How can an antibody grip a surface where charged side chains lie right beside greasy ones? This largely helical site on muconolactone delta-isomerase from Actinomycetota mixes glutamates and arginines with leucine, isoleucine and alanine. A binder has to cover nonpolar surface without stranding charges away from water.

The target sequence: MDFLVEFAVTLPPGMRLPERRALLARERTRGLELREAGILDRIWRLPGRNANVGVWTVPDTEALHEAVTSLPLWPYAEVSVTALAPHPLERDPAVE

The starting antibody Fv: VH: QVQLVQSGAEVKKPGASVKVSCKASGYLDPLTAMHWVRQAPGQGLEWMGRIHAGFNIKKYAPRLQDRVTMTRDTSTSTVYMELSSLRSEDTAVYYCARFGYSEGAYWGQGTTVTVSS VL: DVVMTQSPLSLPVTLGQPASISCKSSQSVVYEGENTYLNWFQQRPGQSPRRLIYWASTRDSGVPDRFSGSGSGTDFTLKISRVEAEDVGVYYCMQTLQTTFTFGQGTRLEIK

Computed backbone of the complex, before any changes:
Amino acid sequence: MDFLVEFAVTLPPGMRLPERRALLARERTRGLELREAGILDRIWRLPGRNANVGVWTVPDTEALHEAVTSLPLWPYAEVSVTALAPHPLERDPAVE
Amino acid sequence: QVQLVQSGAEVKKPGASVKVSCKASGYLDPLTAMHWVRQAPGQGLEWMGRIHAGFNIKKYAPRLQDRVTMTRDTSTSTVYMELSSLRSEDTAVYYCARFGYSEGAYWGQGTTVTVSS
Amino acid sequence: DVVMTQSPLSLPVTLGQPASISCKSSQSVVYEGENTYLNWFQQRPGQSPRRLIYWASTRDSGVPDRFSGSGSGTDFTLKISRVEAEDVGVYYCMQTLQTTFTFGQGTRLEIK
Repeated sequence: MDFLVEFAVTLPPGMRLPERRALLARERTRGLELREAGILDRIWRLPGRNANVGVWTVPDTEALHEAVTSLPLWPYAEVSVTALAPHPLERDPAVE
Repeated sequence: QVQLVQSGAEVKKPGASVKVSCKASGYLDPLTAMHWVRQAPGQGLEWMGRIHAGFNIKKYAPRLQDRVTMTRDTSTSTVYMELSSLRSEDTAVYYCARFGYSEGAYWGQGTTVTVSS
Repeated sequence: DVVMTQSPLSLPVTLGQPASISCKSSQSVVYEGENTYLNWFQQRPGQSPRRLIYWASTRDSGVPDRFSGSGSGTDFTLKISRVEAEDVGVYYCMQTLQTTFTFGQGTRLEIK
């Protein structure tokens, strides 16, 4: 199943710069692991916000929750999820 | 820490199928994938595809997708790669591999598959 | 598919001298200007491959500091500052940006 996931982050205001850098590095590492596993297909920054939106491919909602909560930034995140169904235009090349 | 142990060498005739196993020792992160890579004699590495460890999500190289099937037995921490309609060009060493960043990268010992008439 | 092209394909070197291997991709392997999905592997004679470098320049655990990676966009380089006898083997670059991974054709390093 495919899901559209918005992931919006608010870090604690008192986080020191070295700690923040280490956390973001761990986040990037886990994100790349999820991309290479085929779970996180596409991801975009949302301009003007500390947030991203991505397409996640997992079997069900429990699997989605496990994958999303594996991100180091999960404790600081607000997440919204929209379930997606396959669209015929993606399977058959359209003439326009 | 993680060790990948593959099944033994195989000799097959053209048109047959082969199924190679890869068993991991130790903890497998269910959110990382196992990859299969082959190497024909005297040639370079060719990525065949991957199987996601926990969710049974698969991606195959386009050139092989009609002939390759990857499966998993979660009870034994084992993944399988099956290649059907074998040709002499499929003679190769077949590796399983993990390409983790935080946990490191691991390769199996390789399984030689020989296809001869 | 992203085509990865290595040069040279054969690299004879003198012990203790530097070596440099080029890898060029047919498309950028940089995601949104931040992450570079370029890996380097070493395969010693008769052995399984071993990862040396990920993210173009990050050495994997246990890899000697004489190995370094650099580059961006489509052009990447693996350098060995001083070649040792144990460095004999074939070196491969690999991209992991696309959902299908691709290797370069390999560079054979030999001691002359």

Every structure and binding outcome here is a computational prediction, not an experimental measurement. Residues are numbered sequentially along each chain, and antibody residues are marked heavy or light. Each mutant is compared with the parent sequence, the best design up to that point.

What happens on changing heavy Phe55 to Asn, in CDR-H2? The mutant ranks worse. Phenylalanine rests against target Ile39, Val58, Pro59 and Ala63, a nonpolar patch that a small amide probably covers poorly. The mutant cannot be placed reliably on the target, so its own contacts are unknown.

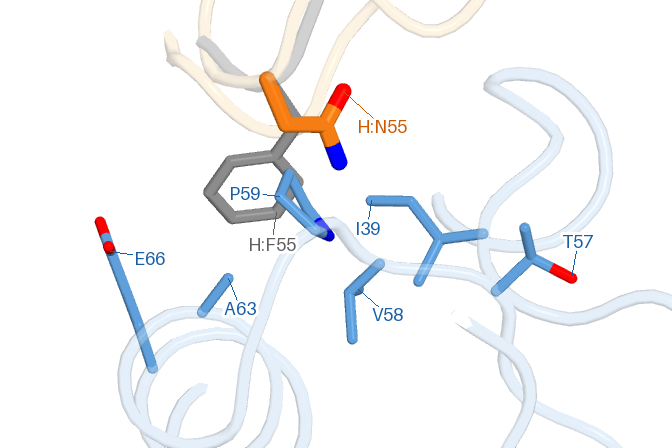
Heavy Phe55 to Asn is overlaid on the parent pose, with the old side chain gray, the new one orange, and target residues including Ile39, Val58, Pro59 and Ala63 blue. The close-ups each come from a single predicted structure, whose polar contacts are dashed; only those that persist from model to model count as bonds in the text.

What about heavy His52 to Met, in CDR-H2, with light Tyr31 to Phe, in CDR-L1? The pair underperforms in silico. The histidine lies against target Ala37 and Ile39, while the tyrosine touches target Ile43 and hydrogen-bonds to its backbone. Losing the hydroxyl could cost that bond, but the mutant has no dependable pose, and neither mutation can be blamed alone.

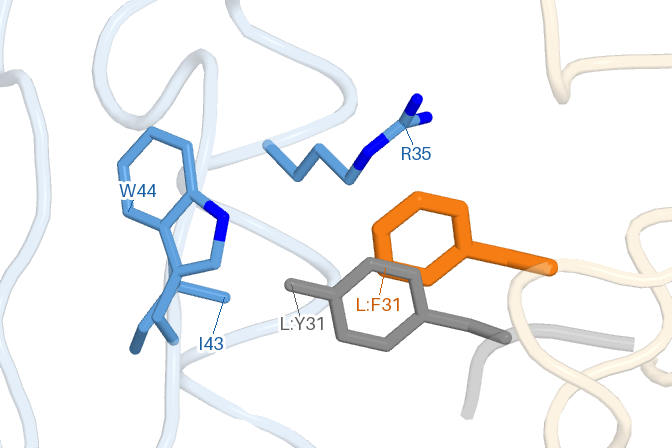
Light Tyr31 to Phe is shown with target Arg35, Ile43 and Trp44.

How does a charge reversal in CDR-H2, heavy Arg50 to Glu, fare? It is predicted to destabilize the complex. Arginine hydrogen-bonds to the backbone of target Glu36. Glutamate cannot donate such a bond and would bring negative charge toward an acidic residue, a plausible explanation, though the mutant's placement is uncertain.

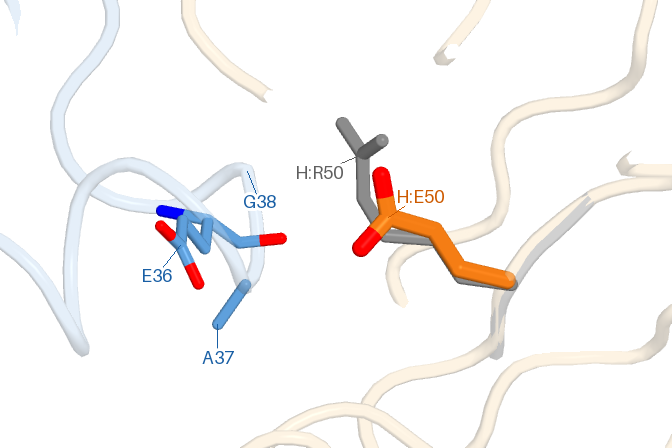
Heavy Arg50 to Glu is overlaid on the parent pose beside target Glu36, Ala37 and Gly38.

What follows from changing heavy Phe55 to Trp? The mutation is predicted to be tolerated, ranking about level, and the parent sequence stays. The larger ring keeps the same four nonpolar partners and adds target Ala67, while heavy His52 loses contact with target Ala37. Gain and loss may cancel.

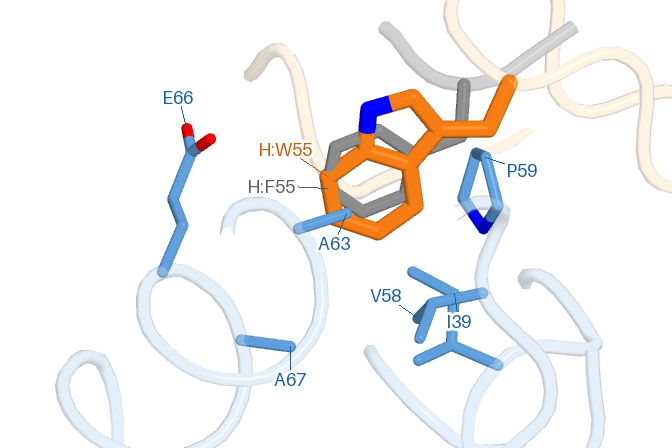
Heavy Phe55 to Trp appears with target Ile39, Val58, Pro59, Ala63 and Ala67.

How do heavy Pro30 to Ala, in CDR-H1, and heavy Ser102 to Asp, in CDR-H3, do together? They rank worse. Proline only grazes target Glu66, whereas serine hydrogen-bonds to target Glu33 through both backbone and side chain. Aspartate might repel Glu33, or removing proline might loosen its loop. No trustworthy pose emerges, and the two effects cannot be separated.

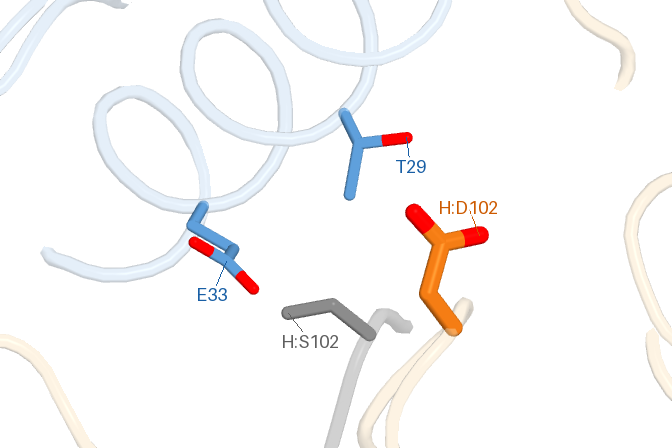
Heavy Ser102 to Asp is drawn beside target Thr29 and Glu33.

And what of heavy Phe55 to Tyr? This mutation is predicted to be damaging. Its contacts cannot be modelled with confidence, but since tryptophan is tolerated, bulk alone is an unlikely cause. The nonpolar patch around target Ile39 may offer no partner for a hydroxyl at the ring's tip.

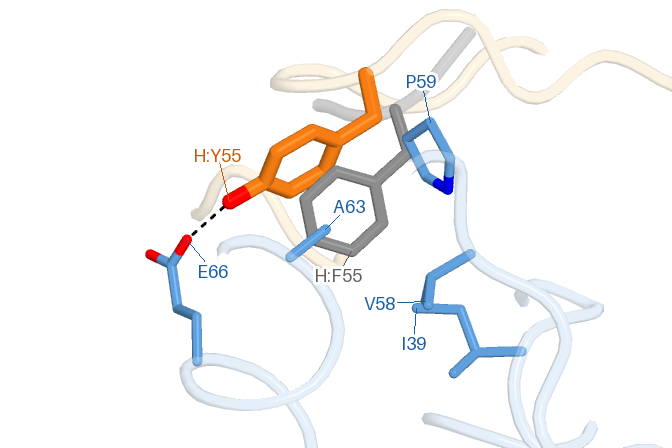
Heavy Phe55 to Tyr is shown among target Ile39, Val58, Pro59, Ala63 and Glu66.

What does heavy Gly54 to Arg do in CDR-H2? It outperforms the parent sequence in silico and is carried forward. Glycine has no consistent contact, but arginine lies along target Glu66 and forms a salt bridge with it. That charge pair apparently outweighs the lost contact between heavy His52 and target Ala37.

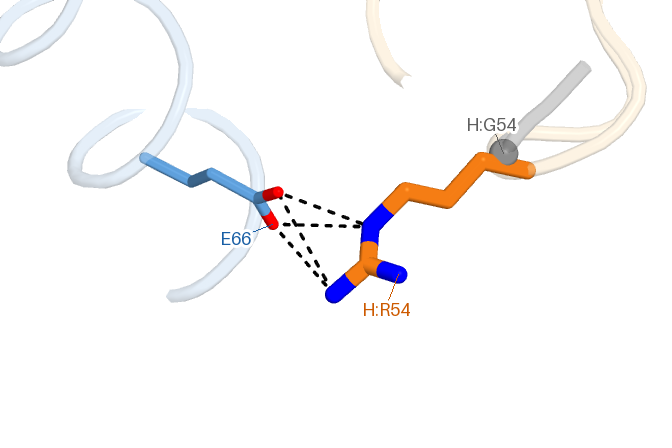
Heavy Gly54 to Arg is shown with target Glu66.

What comes of combining heavy Tyr101 to Ile, in CDR-H3, with light Tyr37 to Asn, in CDR-L1? The mutant ranks worse. Heavy Tyr101 touches target Leu32, Glu33 and Glu36 and hydrogen-bonds to both glutamates, whereas isoleucine merely rests against Thr29 and Glu33. Light Asn37 gives up the tyrosine's contact with target Leu32.

Elsewhere, light Thr96 loses target Glu36 and heavy Ala33 loses target Ala37, although light Glu34 meets target Arg28. The losses probably dominate, but each mutation's share is unknown.

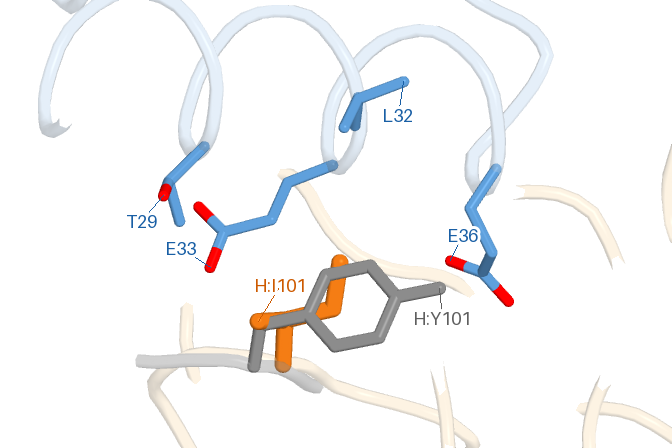
Heavy Tyr101 to Ile appears with target Thr29, Leu32, Glu33 and Glu36.

How does heavy Arg50 to His compare? It underperforms in silico. Histidine keeps contact with target Ala37 but loses the hydrogen bond to the backbone of target Glu36. Together with the glutamate result, this suggests that the position needs a donor with arginine's reach, and perhaps its charge.

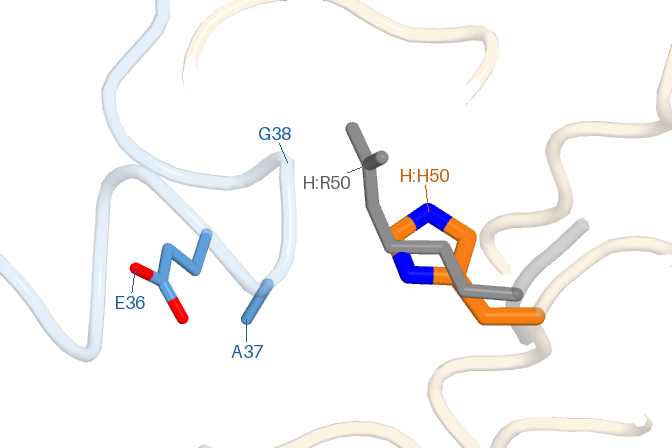
Heavy Arg50 to His is drawn with target Glu36, Ala37 and Gly38.

What is the effect of heavy Ile57 to Met, in CDR-H2? It is predicted to stabilize the complex and joins the parent sequence. Isoleucine only brushes target Gly38, Ile39, Thr57 and Val58, while methionine settles against Thr57, perhaps because an unbranched chain reaches farther. Light Tyr31 also gains packing with target Ile43, and heavy Ala33 loses target Ala37.

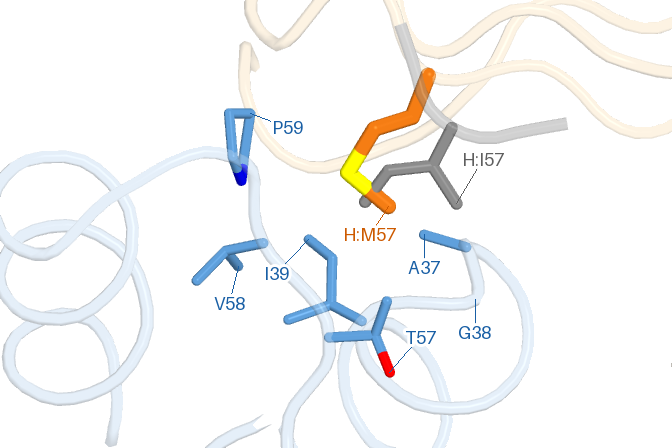
Heavy Ile57 to Met is shown near target Gly38, Ile39, Thr57, Val58 and Pro59.

How does heavy Phe55 to Asn behave with heavy Arg54 and Met57 in place? It ranks far worse. Phenylalanine spans target Ile39, Val58, Pro59, Ala63 and Glu66, of which asparagine retains only Pro59. Light Tyr31 also loses both its hydrogen bond and its packing with target Ile43, suggesting that the ring helps seat the whole antibody.

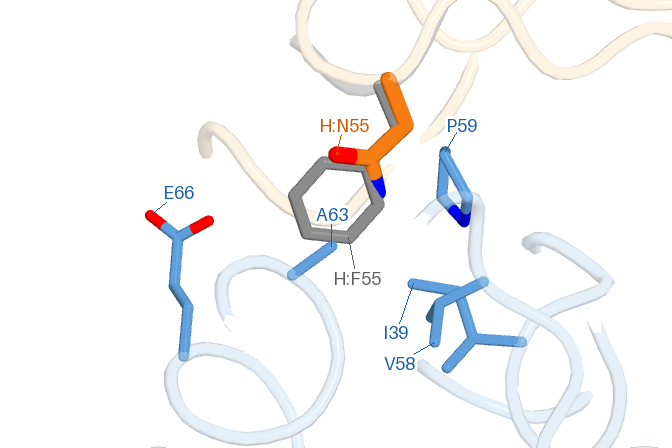
Heavy Phe55 to Asn appears among target Ile39, Val58, Pro59, Ala63 and Glu66.

What if heavy Thr32 to Leu, in CDR-H1, accompanies heavy His52 to Val? The combination is predicted to be advantageous, and both mutations are kept. Threonine skims target Arg30, Glu33 and Ala37, whereas leucine leans on Glu33. Valine trades histidine's contact with target Ile39 for one with Ala37. A closer nonpolar fit along this helix may explain the gain, though neither mutation is tested alone.

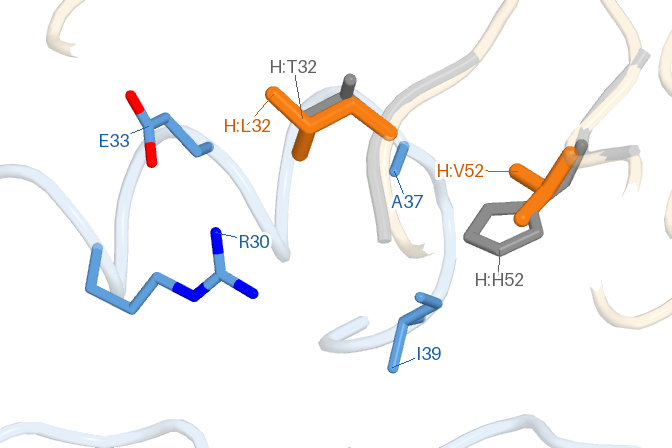
Heavy Thr32 to Leu and heavy His52 to Val are shown with target Arg30, Glu33, Ala37 and Ile39.

Where does heavy Gly100 to His, in CDR-H3, leave the design? It ranks worse. Glycine scarcely meets target Glu33, and histidine hydrogen-bonds to it, but heavy Ser102 loses both its backbone and side-chain bonds to the same glutamate. The added side chain seems to displace a better arrangement.

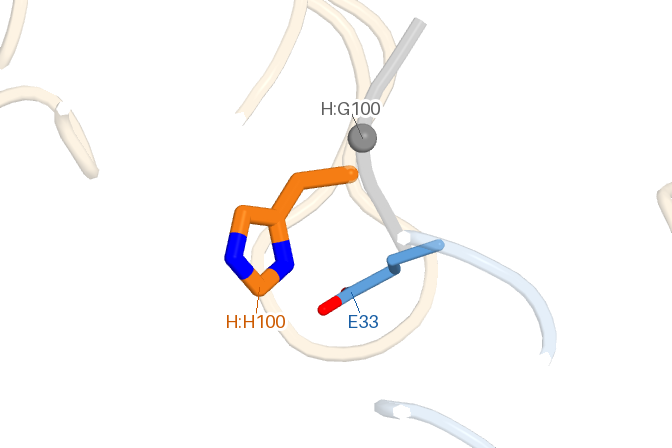
Heavy Gly100 to His is drawn beside target Glu33.

What results from heavy Arg50 to Glu together with light Asn35 to Thr, in CDR-L1? The pair is predicted to destabilize the complex. Threonine preserves asparagine's hydrogen bond to target Arg28 and its contact with Leu32. Glutamate, however, forfeits arginine's hydrogen bond, now to the backbone of target Ala37, and hardly reaches the surface.

Heavy Val52 and Met57 also lose packing, while light Tyr31 and Tyr37 gain contacts. The charge reversal is the likelier cause, since it also ranks worse alone in the starting design.

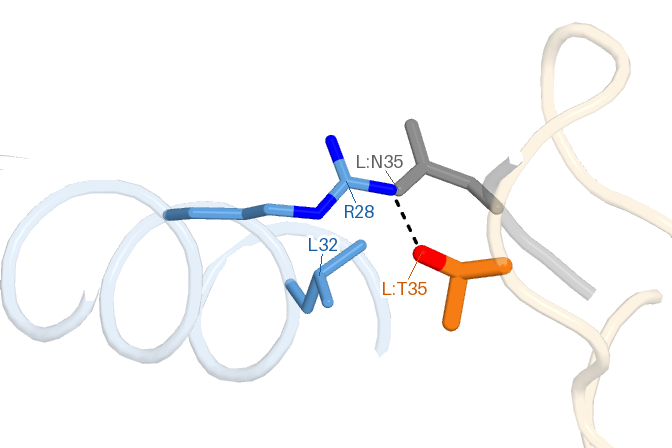
Light Asn35 to Thr is shown with target Arg28 and Leu32.

How does light Glu32 to Gln, in CDR-L1, turn out? It ranks about the same and is not adopted. Glutamate has no regular partner, while glutamine hydrogen-bonds to the backbone of target Ile43, and light Tyr37 gains contact with target Glu36. Heavy Ser102 loses its side-chain bond to target Glu33, which may offset these gains.

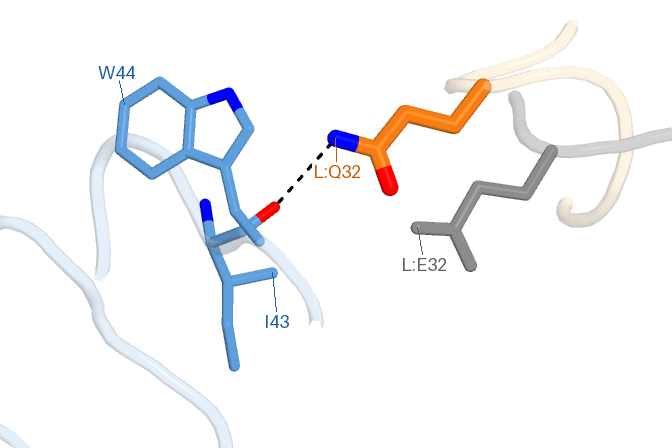
Light Glu32 to Gln appears beside target Ile43 and Trp44.

The best design overall carries heavy Gly54 to Arg, Ile57 to Met, Thr32 to Leu and His52 to Val, and it ranks far better than the start in silico.

Its sequence: VH: QVQLVQSGAEVKKPGASVKVSCKASGYLDPLLAMHWVRQAPGQGLEWMGRIVARFNMKKYAPRLQDRVTMTRDTSTSTVYMELSSLRSEDTAVYYCARFGYSEGAYWGQGTTVTVSS VL: DVVMTQSPLSLPVTLGQPASISCKSSQSVVYEGENTYLNWFQQRPGQSPRRLIYWASTRDSGVPDRFSGSGSGTDFTLKISRVEAEDVGVYYCMQTLQTTFTFGQGTRLEIK

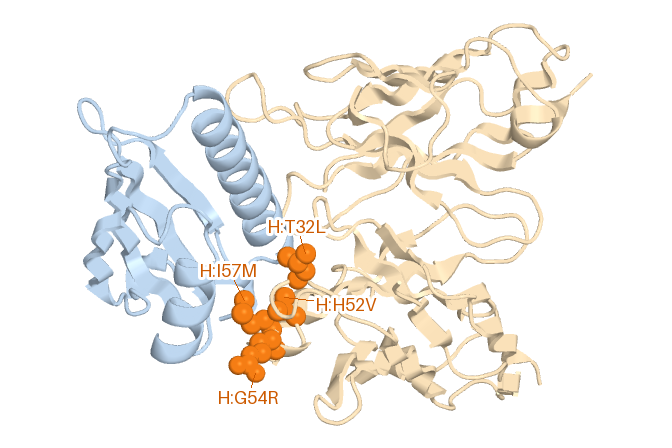
The whole final complex is shown with the target pale blue, the antibody pale orange, and side chains that differ from the start as orange spheres.

What does this target want from a binder? In CDR-H2, the predictions favor a hydrophobic aromatic ring at heavy 55, Phe or Trp, over target Ile39, Val58, Pro59 and Ala63. Around it, they favor arginine at heavy 54 to pair with target Glu66, flexible methionine at heavy 57 against target Thr57, and arginine at heavy 50 to reach the target backbone. Nonpolar heavy Leu32 and Val52 are favored as a pair.

In the best model, heavy Tyr101 and Ser102 supply hydrogen bonds to target Glu33, with Tyr101 also bonding to Glu36. Light Tyr31 bonds to the backbone of target Ile43, and light Tyr37 covers target Leu32. All four look worth keeping, although each is changed only in a double mutant.

The predictions disfavor Asn or Tyr at heavy 55, Glu or His at heavy 50, and His in place of heavy Gly100. They also suggest avoiding new contacts that come at the expense of the hydrogen bonds already holding target Glu33.